Editing a nanobody against a phosphate-binding protein

The target is the substrate-binding protein of a phosphate ABC transporter from Desulfobacteraceae, or possibly one domain of it. The binder is a nanobody, a single antibody domain with three binding loops, CDR1 to CDR3.

Target sequence: MANTTVSASDLVVIVHPDNPMTRISQKDVSDMFLGRQRTFPTGDPALVLEANRNSSIRETFFLRLNGMTLKRLNAYWARLQFSGNVQPPPEMENSQAVLAAVRRHQNAIGYIDAGILDDTVKSVLRLKE

Starting nanobody: QVQLVESGGGLVQAGGSLRLSCAASGSIFSIYGTGWYRQAPGKQRELVATINRNGGTYYADSVKGRFTISRDNAKNTVYLQMNSLKPEDTAVYYCRHSGYRGSTYVPYWGQGTQVTVSS

The two are predicted to dock like this:
């Protein structure tokens, strides 16, 4: 039995397979998931799908993406929601739910455990451990 | 480079079965998705079945319940068991592996194997 949690803990950002984008920068992903940008870099509207609020995958994602802890992320959203103009992205139950939603919606973007990645969606960024 | 070698195609009567194999060789690290596609004459290539690193599977509606994708990690081989074959299953079947090479997500395709289902 290998220590597969190290290998299996890669995260991937996924989009619909018909989305023409093949890569996205960590900066653009960060801006989209923090509500600073409501579109893909191409200008097309995006449906941003967040992981479950207190999940380890969400914590790992933001730490790898931009160094934010869950504590700082929650404080960030509390401040923005208090101001009344920005809502956090809708959260999904788990990686499988994210994958299913991205498969169904051409404008969706989300992140998942790399272990469930398949050809029904397209990976545009890998966040390695 | 990853090299994919497909086998198991052929001519079969309707209702029959075939098992396709896709053996991978070369640098196969960072592979995340494996799938079977098919292309009938005059049609676009379509996804048939996929299997992910965790063993989760997905099937096109047209083959659900008749086809089974599986993997033997020890042999670096992916299989497509095709049962209850119909003439409309006639196509060239392609194996695809997808994974990262550095920061780039790269597909690798096999050469294709012909499956012909006679009525």
């Amino acid at each position: 039995m290998a220590n597969t949690t190290v290998s299996a803990s890669d995260l991937v950002v996924i989009v619909h397979p018909d989305n023409p984008m093949t890569r996205i920068s960590q900066k653009d992903v960060s801006d989209m998931f923090l509500g600073r940008q409501r579109t893909f870099p191409t200008g097309d509207p995006a449906l941003v799908l967040e992981a479950n609020r207190n999940s380890s995958i969400r914590e790992t994602f933001f730490l790898r993406l931009n160094g934010m802890t869950l504590k700082r992320l929650n404080a960030y959203w509390a401040r923005l929601q208090f101001s009344g103009n920005v809502q956090p992205p809708p959260e999904m139950e788990n990686s499988q739910a994210v994958l299913a939603a991205v498969r169904r919606h051409q404008n969706a973007i989300g992140y998942i455990d790399a272990g469930i990645l398949d050809d029904t969606v397209k990976s545009v960024l890998r966040l390695k451990e | 480079q990853v090299q994919l070698v497909e086998s198991g195609g052929g001519l079969v009567q309707a209702g029959g079965s075939l098992r396709l194999s896709c053996a991978a060789s070369g640098s196969i690290f960072s592979i995340y998705g494996t799938g079977w596609y098919r292309q009938a004459p005059g049609k676009q290539r379509e996804l048939v079945a996929t299997i992910n690193r965790n063993g989760g599977t997905y099937y096109a509606d047209s083959v659900k319940g008749r086809f089974t994708i599986s993997r033997d990690n020890a042999k670096n081989t992916v299989y497509l068991q095709m049962n209850s074959l119909k003439p409309e299953d006639t196509a060239v079947y392609y194996c695809r592996h997808s994974g990262y090479r550095g920061s780039t997500y790269v597909p690798y395709w096999g050469q294709g194997t012909q499956v012909t289902v006679s009525s």

The site lies mainly near the target's C-terminus. It runs from a short helix (Ala114 to Ile116) through a loop (Leu117 to Thr120) into a strand (Ser123 to Arg126), with Asp10 and Arg103 nearby. Residues are numbered sequentially along each chain, not by an antibody scheme.

All structures and binding effects here are computed rather than measured, so they may be mistaken. Each round makes one edit to the current lead, the best design so far, and is judged against it.

1. N52M changes the binder's CDR2, where Asn52 packs against target Ile116 and hydrogen bonds to its backbone. Predicted binding is greatly reduced, and the starting design remains the current lead. No reliable binding pose emerges. Methionine's side chain cannot donate a hydrogen bond, which may cost the loop an anchor.

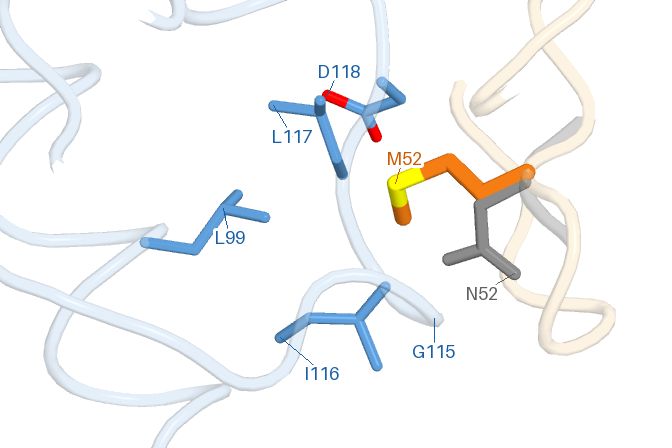
N52M, overlaid on the earlier pose near target Gly115 to Asp118, with the old side chain gray, the new one orange and target residues blue. Dashes in these pictures mark polar contacts in a single prediction; the text counts only contacts that most of the models share.

2. S103Y replaces a CDR3 serine that only grazes target Arg23. The edit is predicted to weaken binding sharply and is dropped. The variant cannot be placed on the target with confidence. So faint an original contact explains little, though a large ring may be hard to accommodate here.

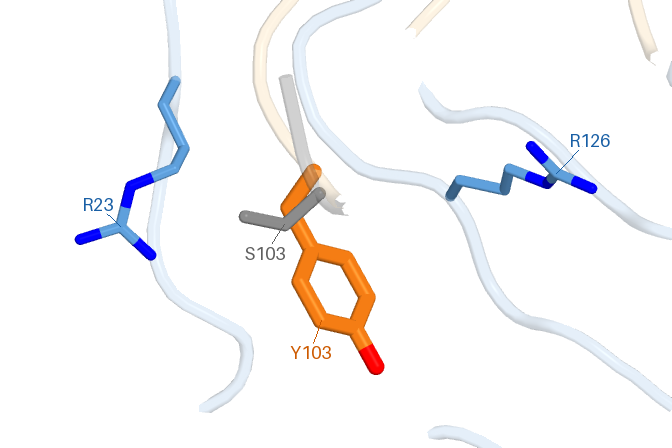
S103Y with target Arg23 and Arg126.

3. Y58W enlarges a CDR2 aromatic residue that rests against target Arg103 and Thr120. Predicted binding is much stronger, and this variant becomes the current lead. Trp58 packs on Thr120, though the Arg103 contact is absent in this model. Elsewhere, binder Leu47 gains contact with target Asp119 and binder Thr50 with target Asp118, while binder Tyr32 loses touch with target Leu117. The broader ring may settle this face of the nanobody more snugly against the target loop.

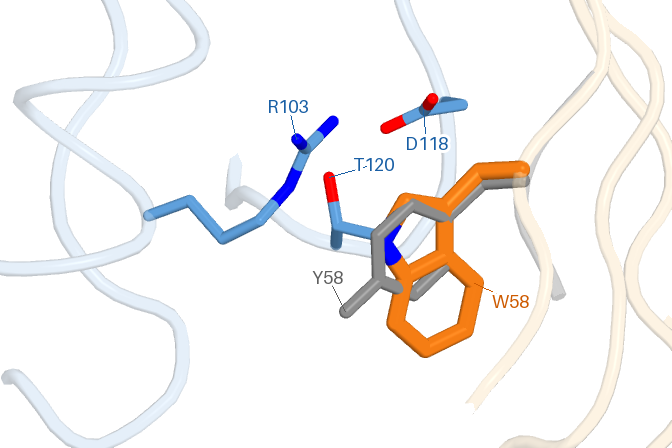
Y58W with target Arg103, Asp118 and Thr120.

4. N52Y puts an aromatic ring in place of Asn52, which now lies against target Gly115 and Ile116 and still bonds to the Ile116 backbone. The variant is expected to be a far weaker binder and is set aside. The nanobody adopts a different pose, with Tyr52 hydrogen bonding to the backbone of target Pro41 and touching Gly43. The ring probably does not fit the original site, and new contacts elsewhere need not mean a better interface.

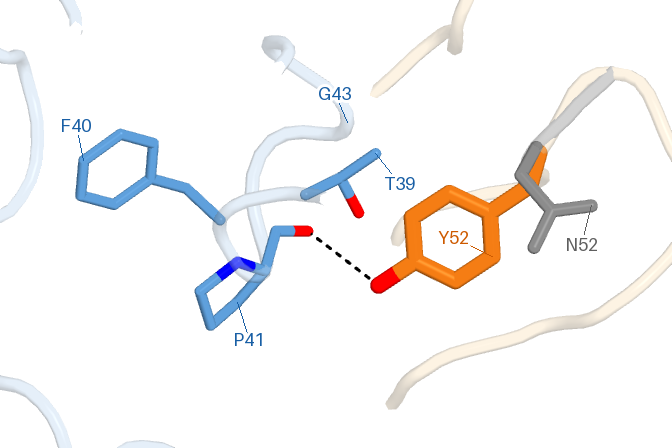
N52Y with target Thr39, Phe40, Pro41 and Gly43, the two binders superimposed.

5. N52D keeps the shape of Asn52 but turns the amide that bonds to the target's Ile116 backbone into a carboxylate. Predicted binding is reduced, so asparagine stays. Asp52 still packs on Ile116, and binder Tyr32 regains target Leu117, but the hydrogen bond and the Gly115 contact disappear. Charged aspartate cannot donate to a backbone carbonyl, and it may also be repelled by the target's nearby Asp118.

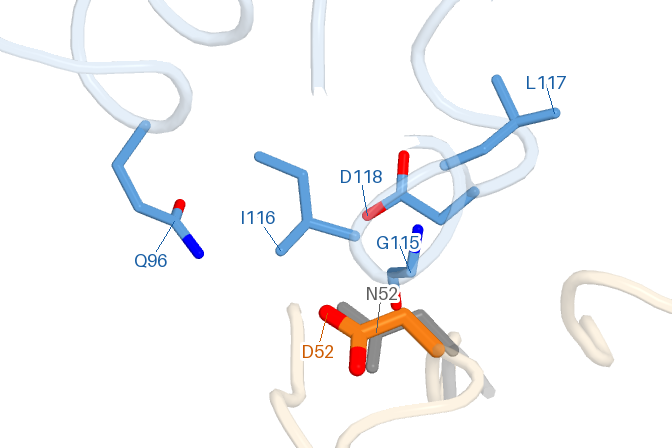
N52D with target Gln96 and Gly115 to Asp118.

6. R53S shortens CDR2 Arg53, which packs against target Gly115 and shares a backbone-to-backbone hydrogen bond with it. Predicted binding is much weaker, and the edit is discarded. Modelling finds no dependable pose. Serine could in principle make the same backbone bond, so the arginine side chain probably contributes something of its own.

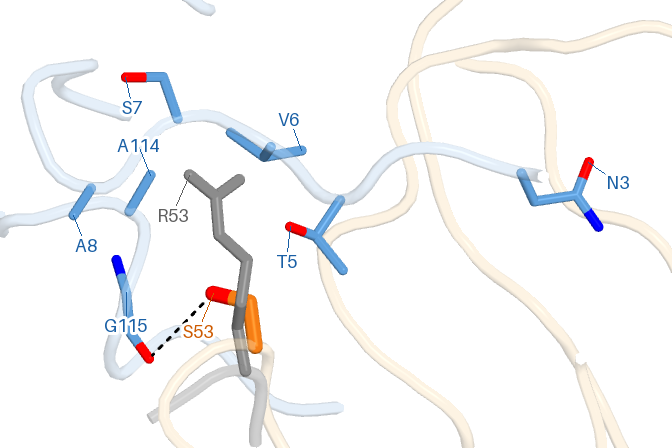
R53S with target Thr5 to Ala8, Ala114 and Gly115.

7. N52S offers a smaller polar group in place of the asparagine that contacts target Gly115 and Ile116. This is predicted to strengthen binding, and it joins Y58W in the current lead. Ser52 packs on Ile116 and hydrogen bonds to the backbone of Gly115 instead of Ile116. Binder Tyr32 again reaches target Leu117. A compact, neutral hydroxyl seems to meet the helix backbone while letting the loop sit comfortably.

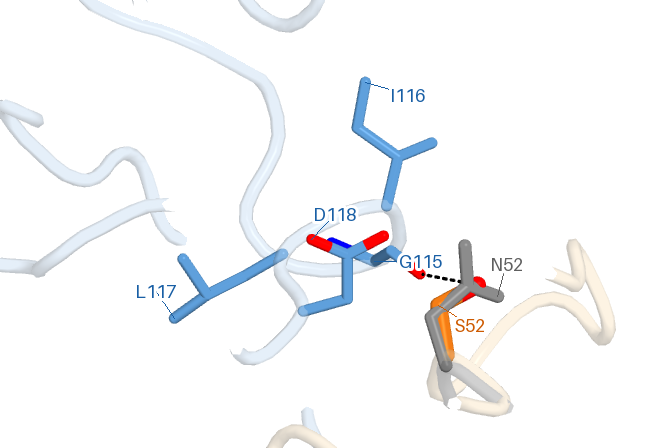
N52S with target Gly115, Ile116, Leu117 and Asp118.

8. R53W swaps Arg53 for a large aromatic residue. In the current lead, the arginine keeps its Gly115 contacts, also lies against target Thr5 and Val6, and hydrogen bonds to the Val6 backbone. Predicted binding is severely reduced, so Arg53 is retained. There is no convincing pose for the variant. Since both serine and tryptophan fare badly, this position may need arginine's flexible reach and polar tip more than bulk.

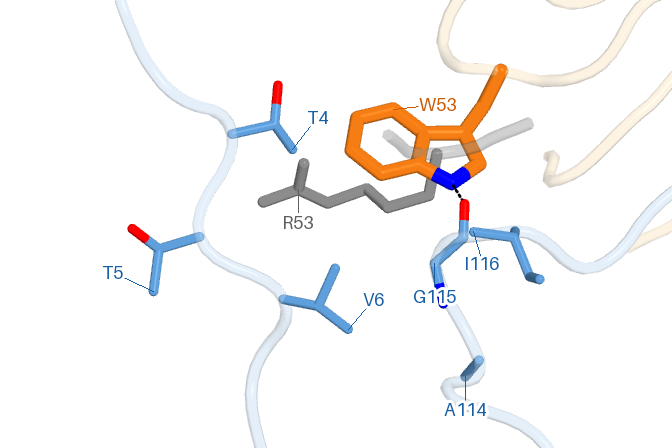
R53W with target Thr4 to Val6 and Ala114 to Ile116.

9. T34Q lengthens a CDR1 residue that has no consistent contact with the target. Predicted binding is improved, and the current lead now carries T34Q, N52S and Y58W. Gln34 only brushes target Asp119. Binder Thr50 gains a hydrogen bond to the Asp119 backbone, while binder Arg96 stops packing against that residue. The benefit is probably indirect, arising from small shifts in the side chains around Asp119.

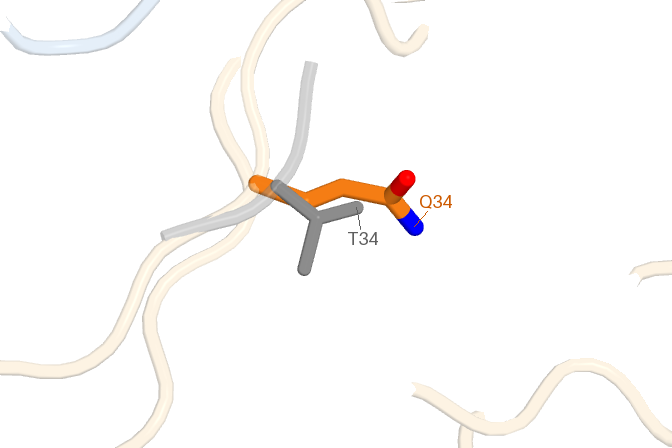
T34Q, with no target residue close enough to be drawn.

10. Y105P alters CDR3, where Tyr105 lies against target Leu117 and Ser123. The result is expected to be a much weaker binder and is not kept. Its position on the target is uncertain. Proline removes the aromatic surface and restricts the backbone, and either change could unsettle the loop.

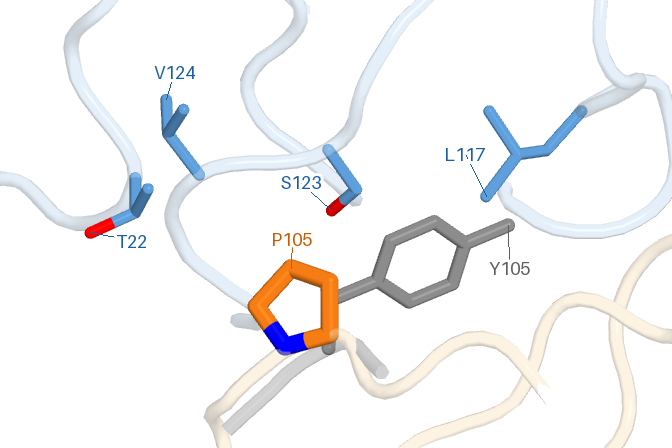
Y105P, overlaid on the earlier pose near target Leu117, Ser123 and Val124.

11. G35A adds a methyl group to CDR1 Gly35, which is only just in contact with target Asp119. Predicted binding is essentially unchanged, and the current lead keeps glycine. Ala35 does pack against Asp119. There appears to be room for the methyl, but a small nonpolar contact with a charged residue may be worth little.

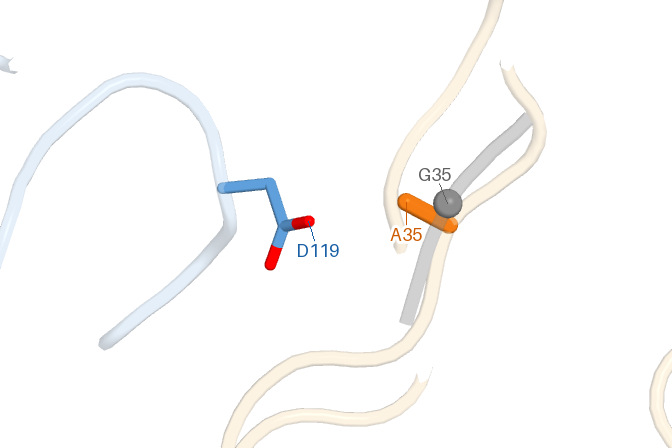
G35A with target Asp119.

12. Y105W places a larger ring where Tyr105 meets target Leu117 and Ser123. The edit is predicted to weaken binding greatly, and tyrosine stays. Trp105 touches the same two residues, but binder Tyr100 loses a hydrogen bond to the backbone of target Arg126. The larger ring may nudge CDR3 out of place. Together with the proline result, this suggests that the loop depends on tyrosine's particular shape.

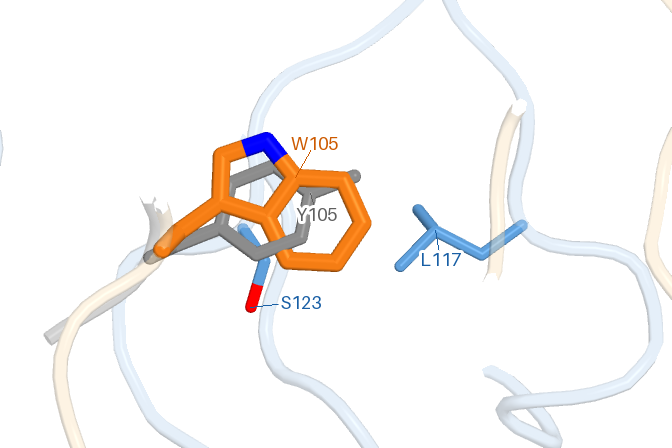
Y105W with target Leu117 and Ser123.

13. G102K gives a long, positive side chain to CDR3 Gly102, whose backbone hydrogen bonds to target Arg126. Predicted binding is far weaker, so the edit goes no further. No trustworthy pose is found. The loop may need a backbone shape that glycine adopts most easily, and lysine would also bring a like charge toward Arg126.

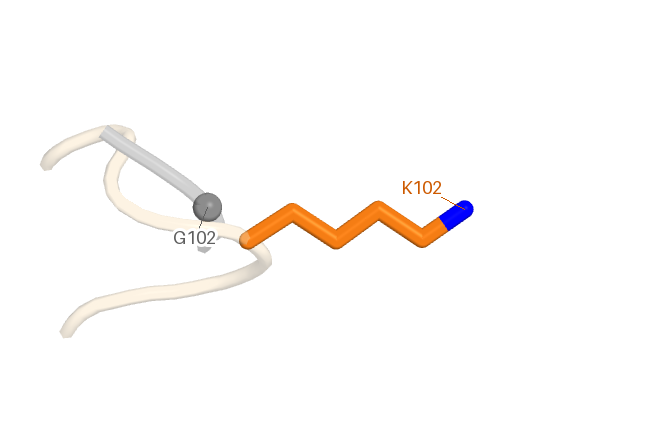
G102K, overlaid on the earlier pose, with no target residue near enough to be drawn.

14. S52D introduces a carboxylate where Ser52 bonds to the backbone of target Gly115 and packs on Ile116. Predicted binding is greatly reduced, and the current lead stands. This time aspartate yields no reliable pose. As in round 5, the likely cause is a negative charge where a hydrogen bond donor is needed.

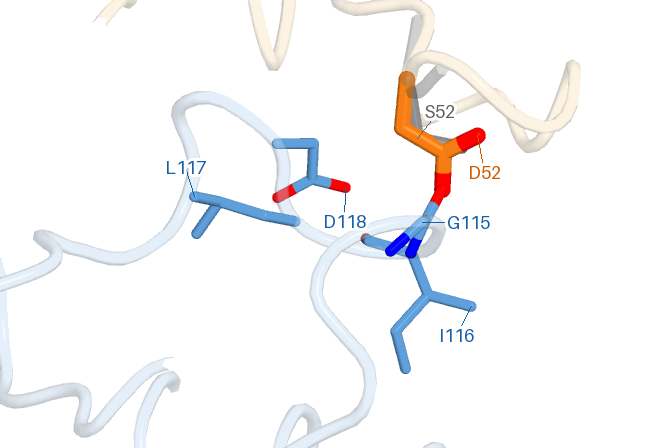
S52D, overlaid on the earlier pose near target Gly115 to Asp118.

15. S52T adds a methyl group beside the hydroxyl that reaches the target's Gly115 backbone. The variant is expected to be a far weaker binder and is dropped. Its binding pose remains unresolved. Threonine can still donate a hydrogen bond, so its branch close to the backbone may crowd the site or misdirect the hydroxyl.

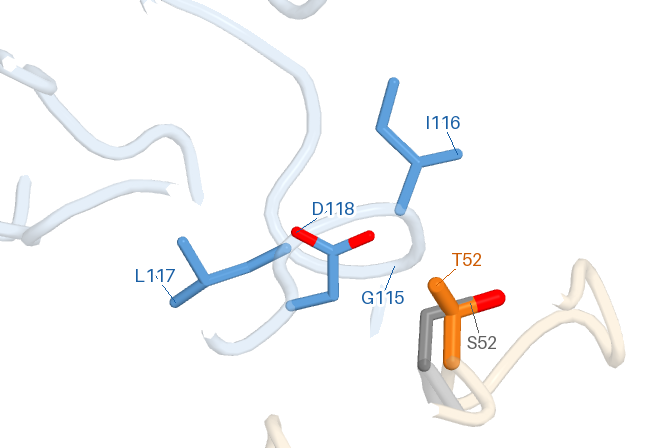
S52T with target Gly115, Ile116, Leu117 and Asp118.

16. S52Q puts a longer amide at the same contact with target Gly115 and Ile116. Predicted binding is weaker, and serine is retained. Gln52 hydrogen bonds to the Ile116 backbone and to Asp118 and packs on both, while binder Thr50 loses its packing against target Asp119. An unbranched donor seems able to preserve the pose, but the extra length may disturb its neighbours enough to outweigh the added contacts.

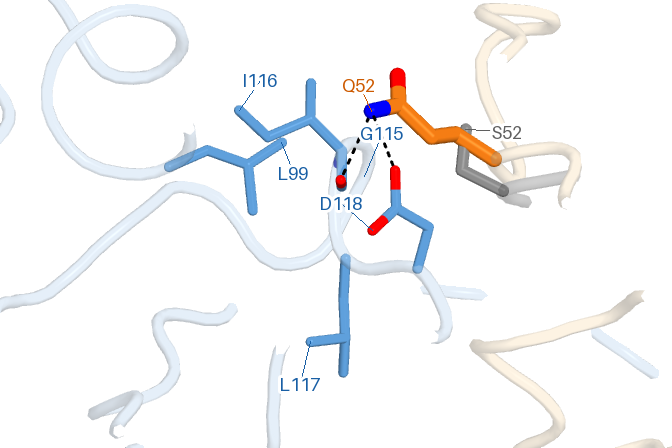
S52Q with target Leu99 and Gly115 to Asp118.

17. Y32W replaces CDR1 Tyr32, which hydrogen bonds to target Asp10 and Arg126 and packs against Ala114 and Leu117. The edit is predicted to weaken binding substantially and is not adopted. The model gives no clear placement on the target. Tyrosine's hydroxyl can both donate and accept hydrogen bonds, and the bulkier tryptophan probably cannot bridge the two charged residues in the same way.

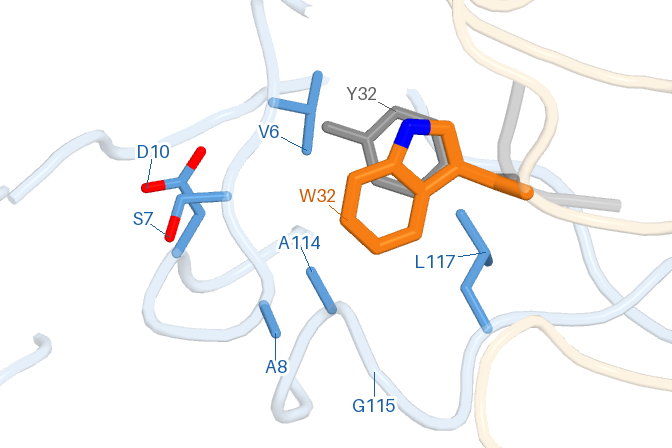
Y32W with target Asp10, Ala114, Gly115 and Leu117.

The best design overall carries T34Q, N52S and Y58W. Its predicted binding is much stronger than that of the starting nanobody, and its interface is modelled with confidence.

Final nanobody: QVQLVESGGGLVQAGGSLRLSCAASGSIFSIYGQGWYRQAPGKQRELVATISRNGGTWYADSVKGRFTISRDNAKNTVYLQMNSLKPEDTAVYYCRHSGYRGSTYVPYWGQGTQVTVSS

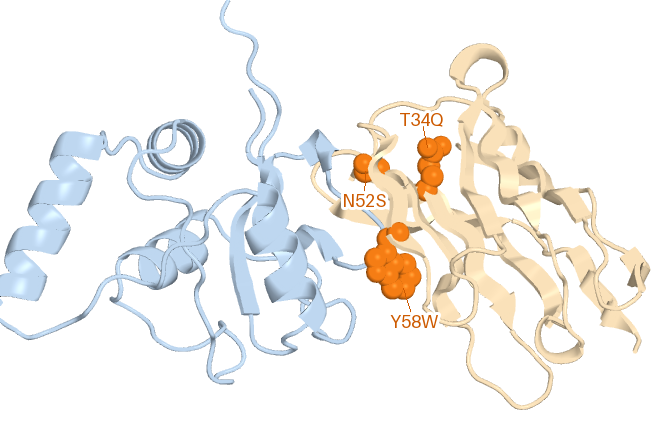
The whole final complex, with the target pale blue, the binder pale orange and the side chains that differ from the start as orange spheres.

Against this target, the predictions favor a binder that holds helix, loop and strand together. At the helix, binder Ser52, Arg53 and Asn54 all hydrogen bond to the backbone of target Gly115. Position 52 does best with a small, neutral, unbranched donor, and position 53 prefers arginine to serine or tryptophan. Binder Tyr32 supplies both a ring for target Ala114 and Leu117 and a hydroxyl for Asp10 and Arg126.

At the loop, target Asp119 receives hydrogen bonds from binder Tyr37 and Thr50, a salt bridge from Arg96 and packing from Leu47, although none of these was edited. The predictions favor glutamine nearby at binder position 34, and tryptophan at 58, which meets both target Arg103 and Thr120 in the final model. Along the strand, binder Tyr100 and Gly102 bond to target Arg126, while binder Tyr105 covers target Leu117 and Ser123.

The predictions argue against bulk, branching or negative charge at binder position 52, tryptophan at 32 or 105, proline at 105, lysine at 102 and tyrosine at 103. Of the positions tried, only 58 rewards a larger ring.